# Fitting a nanobody to the loops and strands of TrmO

How do you grip a surface where oily side chains sit right beside charges and exposed backbone? Covering the oily parts is favorable, but every polar group buried along the way gives up its water and needs a new partner. That is the problem posed by this site on TrmO, a tRNA (N6-threonylcarbamoyladenosine(37)-N6)-methyltransferase from Methanobacteriaceae.

The structures and outcomes here all come from computer prediction, and none is a laboratory measurement.

The target sequence, which may cover just one domain: MKSNLRDIMDEEIIFRPIGYVQSPYDDVDNMPKSTRQSGDVEAKMIINEEYIESMSSMKAGEEYMVLFYFHKSKGFKQRVPFMGNGPIKGLFSTHAPNRPNPIGVSTIRIKEIDGNVITFTGVDMLDGTPVLDIKDIL

The starting nanobody: QVQLVETGGGLVQAGGSLRLSCATSGFISSTDDVGWYRQAPGKERELVASIMLLDKTDYADSVKGRFTISRDNAKNTISLEMNSLKPDDTAVYYCNIYQASLGGKSNWGQGTQVTVSS

Predicted starting complex, target first:
Amino acid sequence: MKSNLRDIMDEEIIFRPIGYVQSPYDDVDNMPKSTRQSGDVEAKMIINEEYIESMSSMKAGEEYMVLFYFHKSKGFKQRVPFMGNGPIKGLFSTHAPNRPNPIGVSTIRIKEIDGNVITFTGVDMLDGTPVLDIKDIL
Amino acid sequence: QVQLVETGGGLVQAGGSLRLSCATSGFISSTDDVGWYRQAPGKERELVASIMLLDKTDYADSVKGRFTISRDNAKNTISLEMNSLKPDDTAVYYCNIYQASLGGKSNWGQGTQVTVSS
């Protein structure tokens, strides 16, 4: 018996984090909790040790694409203001974090790799952000 | 909180040029969307130009071919080069950073006045 496309659309697709982010940013609200600083603000990705061999070709100074989960996002609207205050657009034409599947995409520059710990700059992510995947740039 | 300071505004004759600059108090994240908005007296704020992921740029129809947005990550700056200025371009221009990774937080500068005389 082959499943049809309707059955595929009813299935859950389960992703498990490959690691998580440590950073000084712990709050999505407008109340001050942390600040973006001038200069090189560092964050760390702690990759599950089972994936150390998958990191084996990564080097300091290189850029990588990171897919991550907006773990504090709740709900979504299908039409939203572009960049928070711009023209109303369909959600998929924006980077709003409140989405059906709140997956974020960023590029990072690696500063240092120590075992399963990647120190990186250039991206502010909330502390505890689950990392879903890492890919070579482009 | 990210502080944004716009500079480069002023009085210019129609057909002239200006270059606006936005200095940020920190780096510009790869998850950030950056842009320039403007607000003329008695009008709503409108998007002028934006840069999104992979350097995708977008422009309001009224400024296409005349304005160019750019960013310089080494200097933590966002720029708007404005050519062939018209009196209808008269407005306060605002730099904006939208921080998707921080819950969709919008940060604004205080603006710089651009006045285009006929």

Numbering runs sequentially along each chain, with no antibody numbering scheme. Each round mutates the parent, meaning the best design so far, and is compared with it. Mutations are always in the binder.

## Round 1: L53I

Q: What happens when a CDR2 leucine becomes its isomer, in L53I?

A: The predicted stability of the complex is about the same. L53 only grazes the target's H95 and V105, while I53 packs against them. Elsewhere, binder S30 loses a hydrogen bond to target T107, which may cancel the gain. The starting design remains the parent.

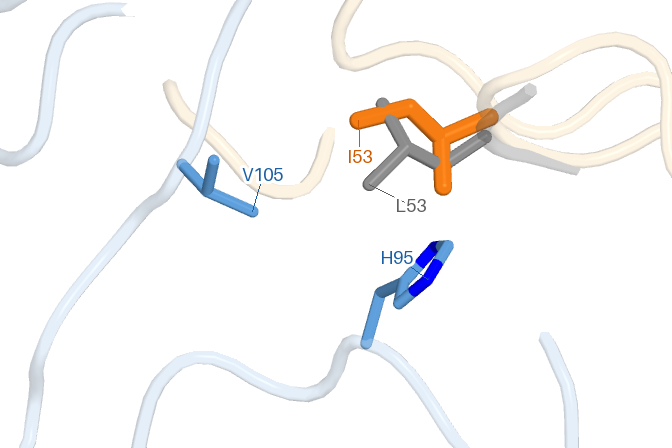
L53I beside target H95 and V105, with the old side chain in gray, the new one in orange and target residues in blue. The close-ups each come from a single predicted structure, whose polar contacts are dashed; only those that persist from model to model count as bonds in the text.

## Round 2: D33N

Q: How does D33N, which turns a CDR1 acid into an amide, affect the complex?

A: It is predicted to destabilize it. D33 packs against the target's M83 and H95 and hydrogen-bonds to the histidine, whereas the mutant cannot be placed reliably on the target. Asparagine has nearly the same shape, so the negatively charged carboxylate, a stronger hydrogen-bond acceptor, probably matters. D33 stays.

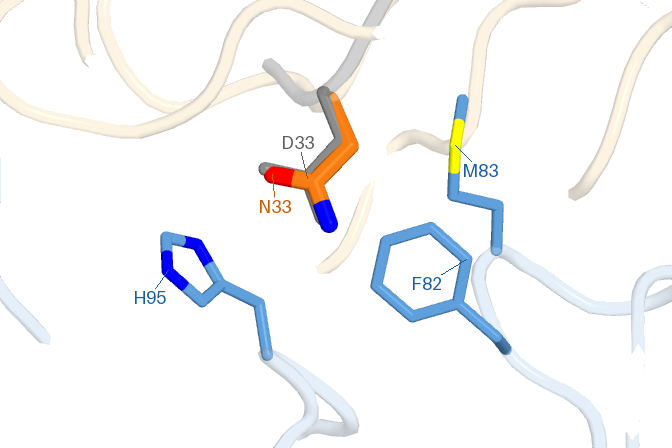
D33N with target F82, M83 and H95.

## Round 3: F27Y

Q: What does F27Y do by adding a hydroxyl to a CDR1 ring?

A: Expected binding hardly changes. F27 packs on target R36, V41, G122, V123 and D124, and its backbone hydrogen-bonds to R36. Y27 keeps only the packing on G122 and V123. Other hydrogen bonds reshuffle: binder S106 gains one to target N85, and binder Y37 loses one to the target's F82 backbone. The ring's exact seating seems flexible, and the parent is kept.

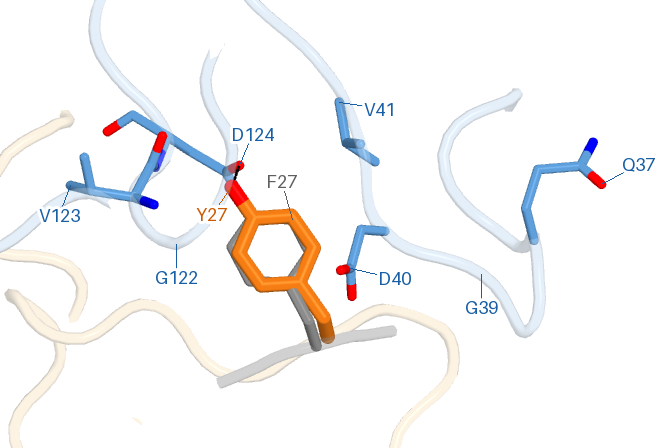
F27Y near target V41, G122, V123 and D124.

## Round 4: D33S

Q: How does the shorter serine of D33S compare with aspartate?

A: This mutant is expected to be a weaker binder, and its position on the target is uncertain. Serine can form hydrogen bonds, but it has neither the reach nor the charge that D33 offers target H95. Together with round 2, this suggests that polarity alone is not enough. The mutation is dropped.

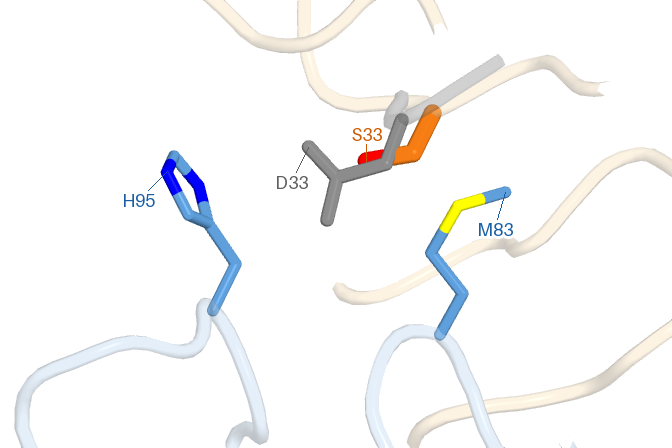
D33S with target M83 and H95.

## Round 5: S50A

Q: What follows when S50A removes a hydroxyl from CDR2?

A: The complex is predicted to be destabilized, and no dependable binding arrangement emerges. In the parent, S50 simply packs against target F82, which alanine could plausibly do too, so the contacts do not explain the result. S50 is retained.

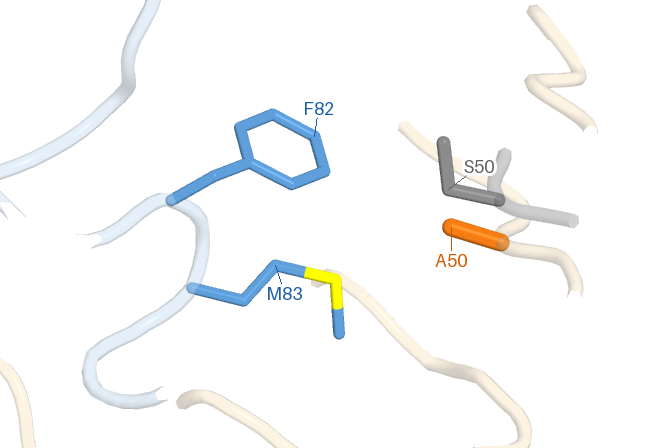
S50A beside target F82 and M83.

## Round 6: Y98F and G103D

Q: What comes of pairing Y98F with G103D in CDR3?

A: Predicted stability stays roughly level. F98 keeps the tyrosine's packing on target M83, G84 and A96 and adds P97, so the hydroxyl looks dispensable. G103 hardly meets the target, while D103 packs on its V28 and hydrogen-bonds to its N98.

Binder S29 and S30 gain hydrogen bonds to target D124 and S106, respectively. However, S30 loses one to target T107, and binder S50 and A100 lose their packing. Neither mutation is carried forward.

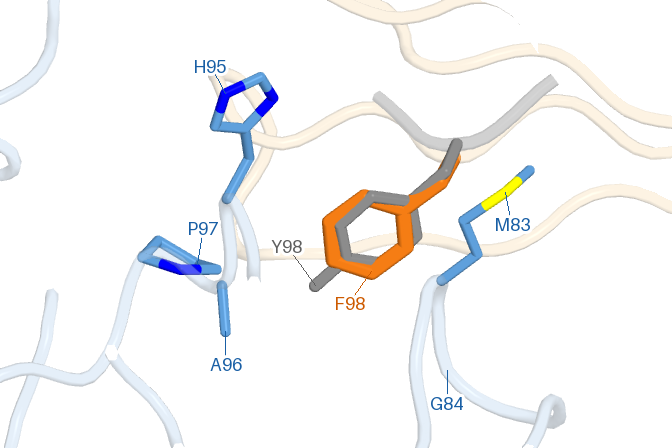
Y98F among target M83, G84, A96 and P97.

## Round 7: D33I and A100L

Q: How do two greasy side chains fare, with D33I in CDR1 and A100L in CDR3?

A: The pair is predicted to destabilize the complex, leaving no trustworthy pose. Both original residues pack on target H95. Isoleucine cannot hydrogen-bond to that ring, and leucine may crowd it. Losing D33 could be explanation enough, so this says little about A100L alone. The parent stands.

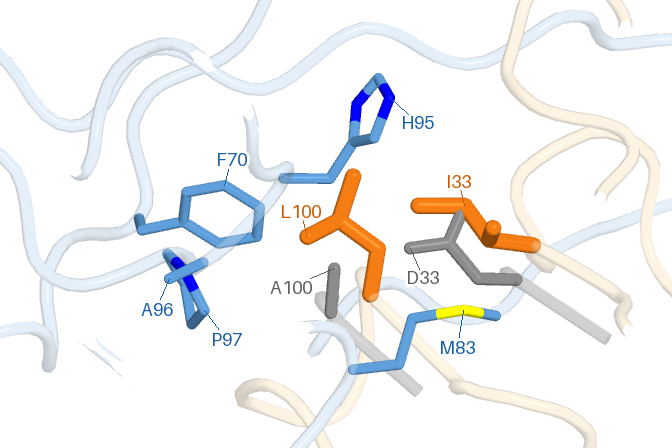
D33I and A100L around target F70, M83 and H95.

## Round 8: S50D and L102S

Q: What about moving toward polarity, with S50D in CDR2 and L102S in CDR3?

A: A weaker binder is expected, with no clear placement on the target. S50D puts a charge where serine lay against target F82. L102S removes a hydrophobic side chain that packed on target Y25, D124, M125 and L126. Either could be costly, and both are discarded.

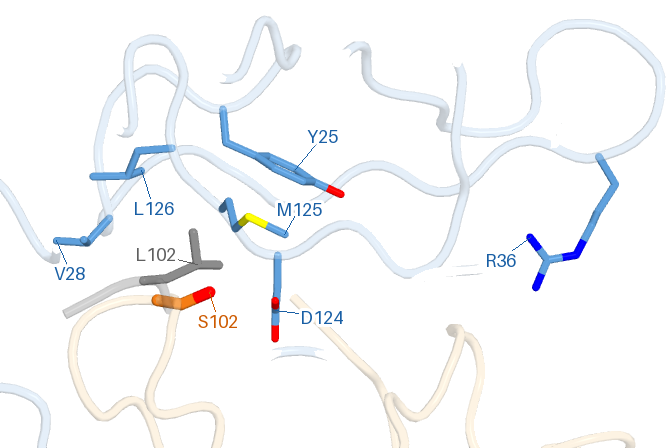
L102S near target Y25, D124, M125 and L126.

## Round 9: S30G and L102P

Q: What is the effect of S30G and L102P, which loosen CDR1 and constrain CDR3?

A: Together they are predicted to destabilize the complex, and the pose is unresolved. S30 hydrogen-bonds to the side chain and backbone of target T107 and, through its own backbone, to G122. Glycine lacks its hydroxyl, while proline lacks leucine's reach toward target Y25, M125 and L126. The two effects cannot be separated, and the parent is unchanged.

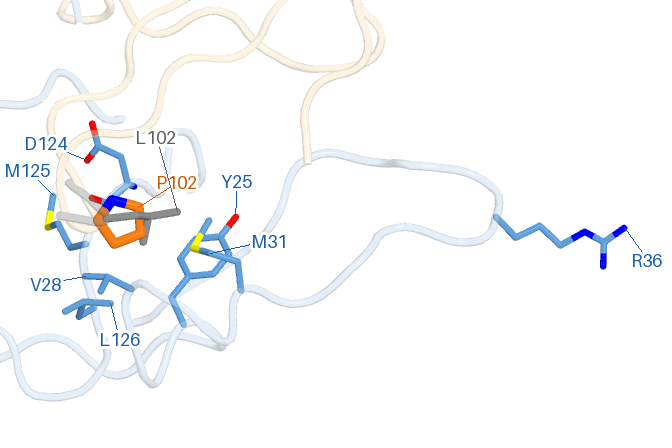
L102P near target Y25, D124, M125 and L126.

## Round 10: S30V and S106P

Q: How does the binder respond to swapping two serines, in S30V and S106P?

A: It is expected to be a weaker binder, again without a reliable pose. Valine has no hydroxyl to offer target T107. In CDR3, proline cannot donate the hydrogen bond that binder S106 makes to the target's M83 backbone. Lost polar pairing is a plausible cause at either site, and both serines stay.

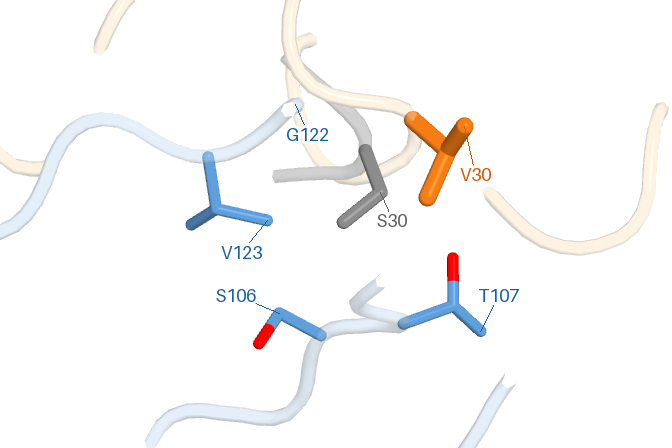
S30V, with the variant laid onto the earlier design's pose, near target S106, T107 and G122.

## Round 11: D58W and S101G

Q: What happens when D58W enlarges a CDR2 side chain and S101G removes one from CDR3?

A: The combination is predicted to stabilize the complex. D58 forms a salt bridge with target K89, whereas W58 packs on F82 and P87. Exposed salt bridges often contribute little, so covering nonpolar surface may be the better trade. S101 packs on target F68 and hydrogen-bonds to the D124 backbone, but G101 merely brushes that region.

The binder's framework adjusts too: Y37 trades its contacts with target F82 and G86 for N85, and L47 picks up G86. Binder S50 leaves F82. Neither mutation can be credited alone, and both enter the new parent.

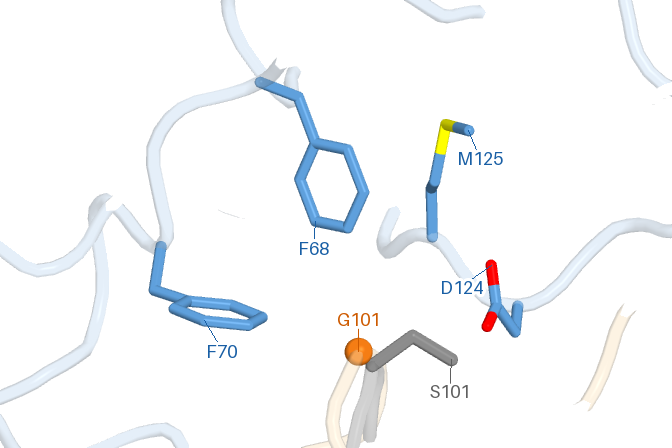
S101G near target F68, F70, D124 and M125.

## Round 12: D32Y

Q: What does D32Y do by exchanging a CDR1 acid for an aromatic ring?

A: The mutant is expected to be a much stronger binder. D32 forms a salt bridge with target R36 in the starting design, but has no consistent partner in the current parent. Y32 packs on target G122 and D124 and hydrogen-bonds to the backbone of G122 and V123. Binder F27 and Y98 gain packing, while W58 loses its contact with target F82.

A likely reading is that an idle negative charge near acidic D124 gives way to a neutral side chain that can rest against it. This design becomes the parent.

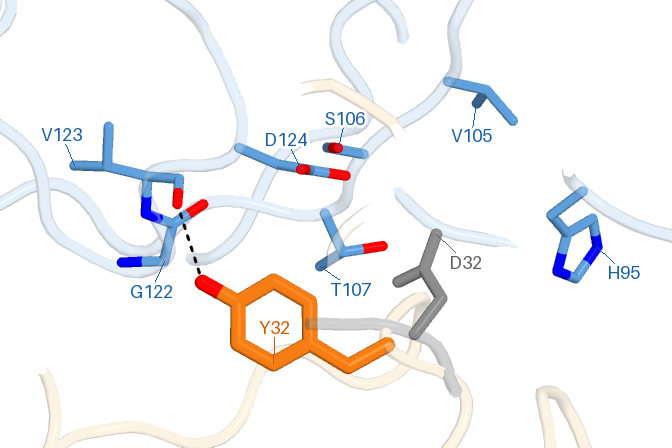
D32Y facing target G122, V123 and D124.

## Round 13: Q99L and G101S

Q: How does CDR3 take Q99L together with G101S, which restores the original serine?

A: The pair is predicted to destabilize the complex. Q99 hydrogen-bonds to the backbone of target V123, while L99 only packs on D124. S101 keeps the backbone hydrogen bond that G101 makes to D124 in this parent, bonds to the D124 backbone as well, and packs on M125 and L126.

Meanwhile, binder Y32 loses its packing on D124, and binder S106 loses its bond to the target's M83 backbone. These losses and the missing glutamine may outweigh the added contacts. Neither mutation is kept.

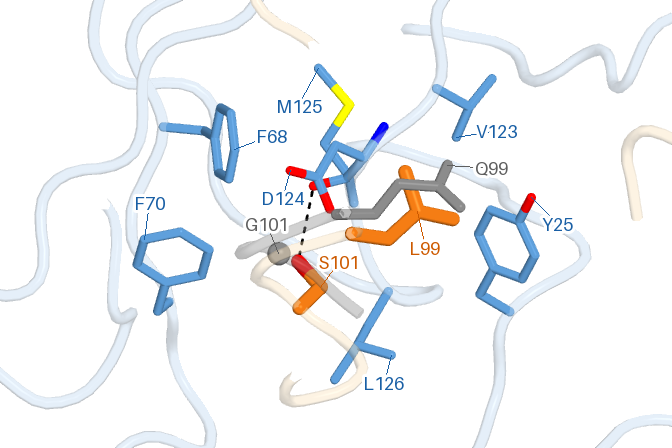
G101S and Q99L around target V123, D124, M125 and L126.

## Round 14: T31K and G103R

Q: What do positive charges do in CDR1 and CDR3, through T31K and G103R?

A: Expected binding is essentially unchanged. T31 packs on target S106 and T107 and hydrogen-bonds to the T107 backbone. K31 instead forms a salt bridge with target E63 and packs on T107 and G122. R103, replacing a glycine that is scarcely in contact, pairs with target D27 and packs on K72 and L126.

Binder F27, however, loses its hold on target D40, E63 and I108. The salt bridges may only repay what is displaced, and the parent stays.

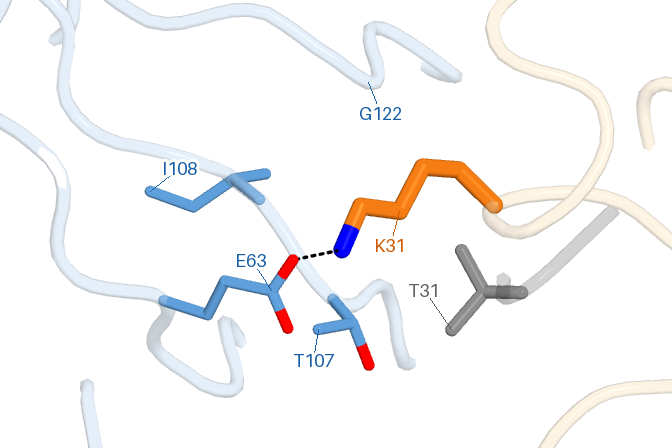
T31K near target E63, T107 and G122, with the old binder laid onto the new pose.

## Round 15: F27E and G104F

Q: What results from removing a CDR1 ring with F27E and adding a CDR3 ring with G104F?

A: This design is expected to be a far weaker binder. In the parent, F27 packs on target E63, I108, R109, T121 and G122, and its backbone hydrogen-bonds to D40. E27 exchanges all of that for a salt bridge with target K111. G104 barely reaches target P97, and F104 finds no lasting contact.

The whole binder shifts, and its S29, S30 and T31 lose contacts with target S106 and T107. The ring at 27 may help seat CDR1, though G104F could also distort CDR3. Both mutations are dropped.

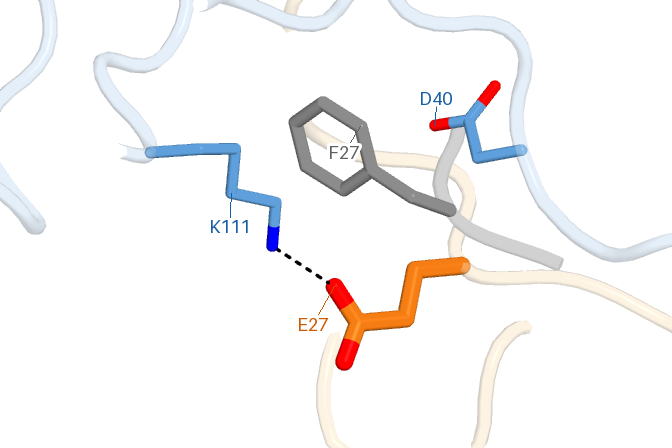
F27E with target D40 and K111, with the old binder laid onto the new pose.

## Round 16: Y32V and K105R

Q: What happens with Y32V in CDR1 and K105R in CDR3?

A: These mutations are predicted to stabilize the complex. V32 gives up the tyrosine's hydrogen bonds to the target backbone but still packs on D124. K105 hydrogen-bonds to the backbone of target V28, whereas R105 only skims Y25, V28, D29 and N30. Binder F27 and Y98 also lose some packing.

The mutated residues' own contacts do not explain the gain. One candidate is binder S29, which adds hydrogen bonds to target S106 and T107 and packs on G122, perhaps because valine lets CDR1 settle differently. Both mutations are kept, with the credit undivided.

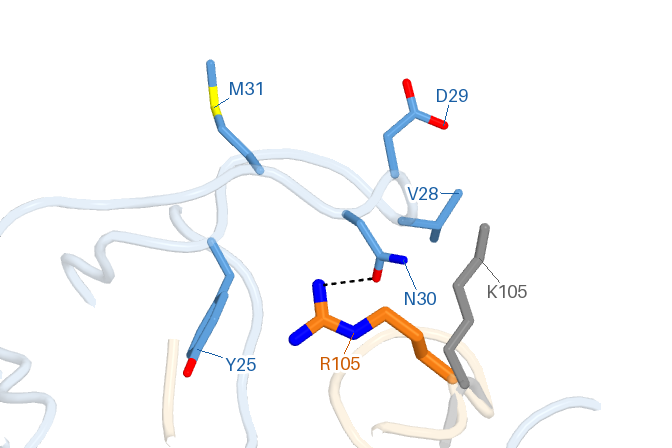
K105R near target Y25, V28, D29 and N30.

## What this target wants

The best design overall comes from round 16 and differs from the start by D32V, D58W, S101G and K105R. Its interface is modelled with confidence, and it is expected to be a much stronger binder than the starting nanobody.

Its sequence: QVQLVETGGGLVQAGGSLRLSCATSGFISSTVDVGWYRQAPGKERELVASIMLLDKTWYADSVKGRFTISRDNAKNTISLEMNSLKPDDTAVYYCNIYQAGLGGRSNWGQGTQVTVSS

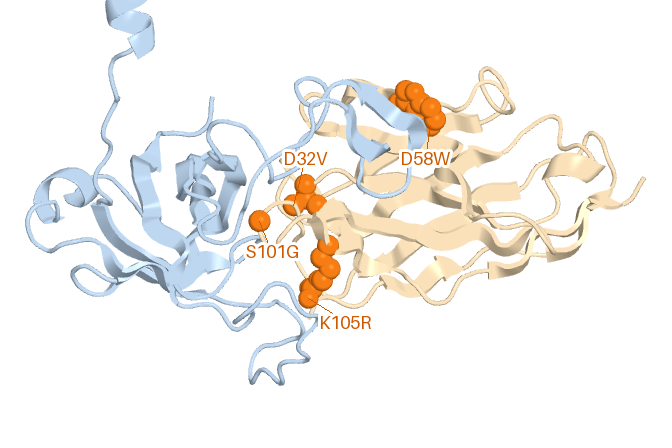
The whole final complex, with the target in pale blue, the binder in pale orange and the side chains that differ from the start as orange spheres.

In CDR1, the predictions favor small hydroxyl-bearing residues at 29 to 31, hydrogen-bonding along the target strand at S106 and T107. They favor an aromatic ring at binder position 27 near target G122, and a neutral side chain at 32 that packs on target D124. The clearest preference is for aspartate at 33, facing target H95.

Elsewhere, the favored contacts are largely nonpolar. Binder L47, M52 and W58 cover the target's F82 and P87 patch, a ring at binder position 98 lies on target M83, G84 and A96, and binder L102 meets target Y25, M125 and L126. The best design also keeps S50, Q99 and G101, although much of this evidence comes from paired mutations.

The predictions argue against replacing binder D33 or S50, returning to an acid at 32, or stripping hydrophobic packing from 27 and 102. They give little reason to chase salt bridges, and lean instead toward covering the target's nonpolar patches while keeping its strand backbone and histidine paired.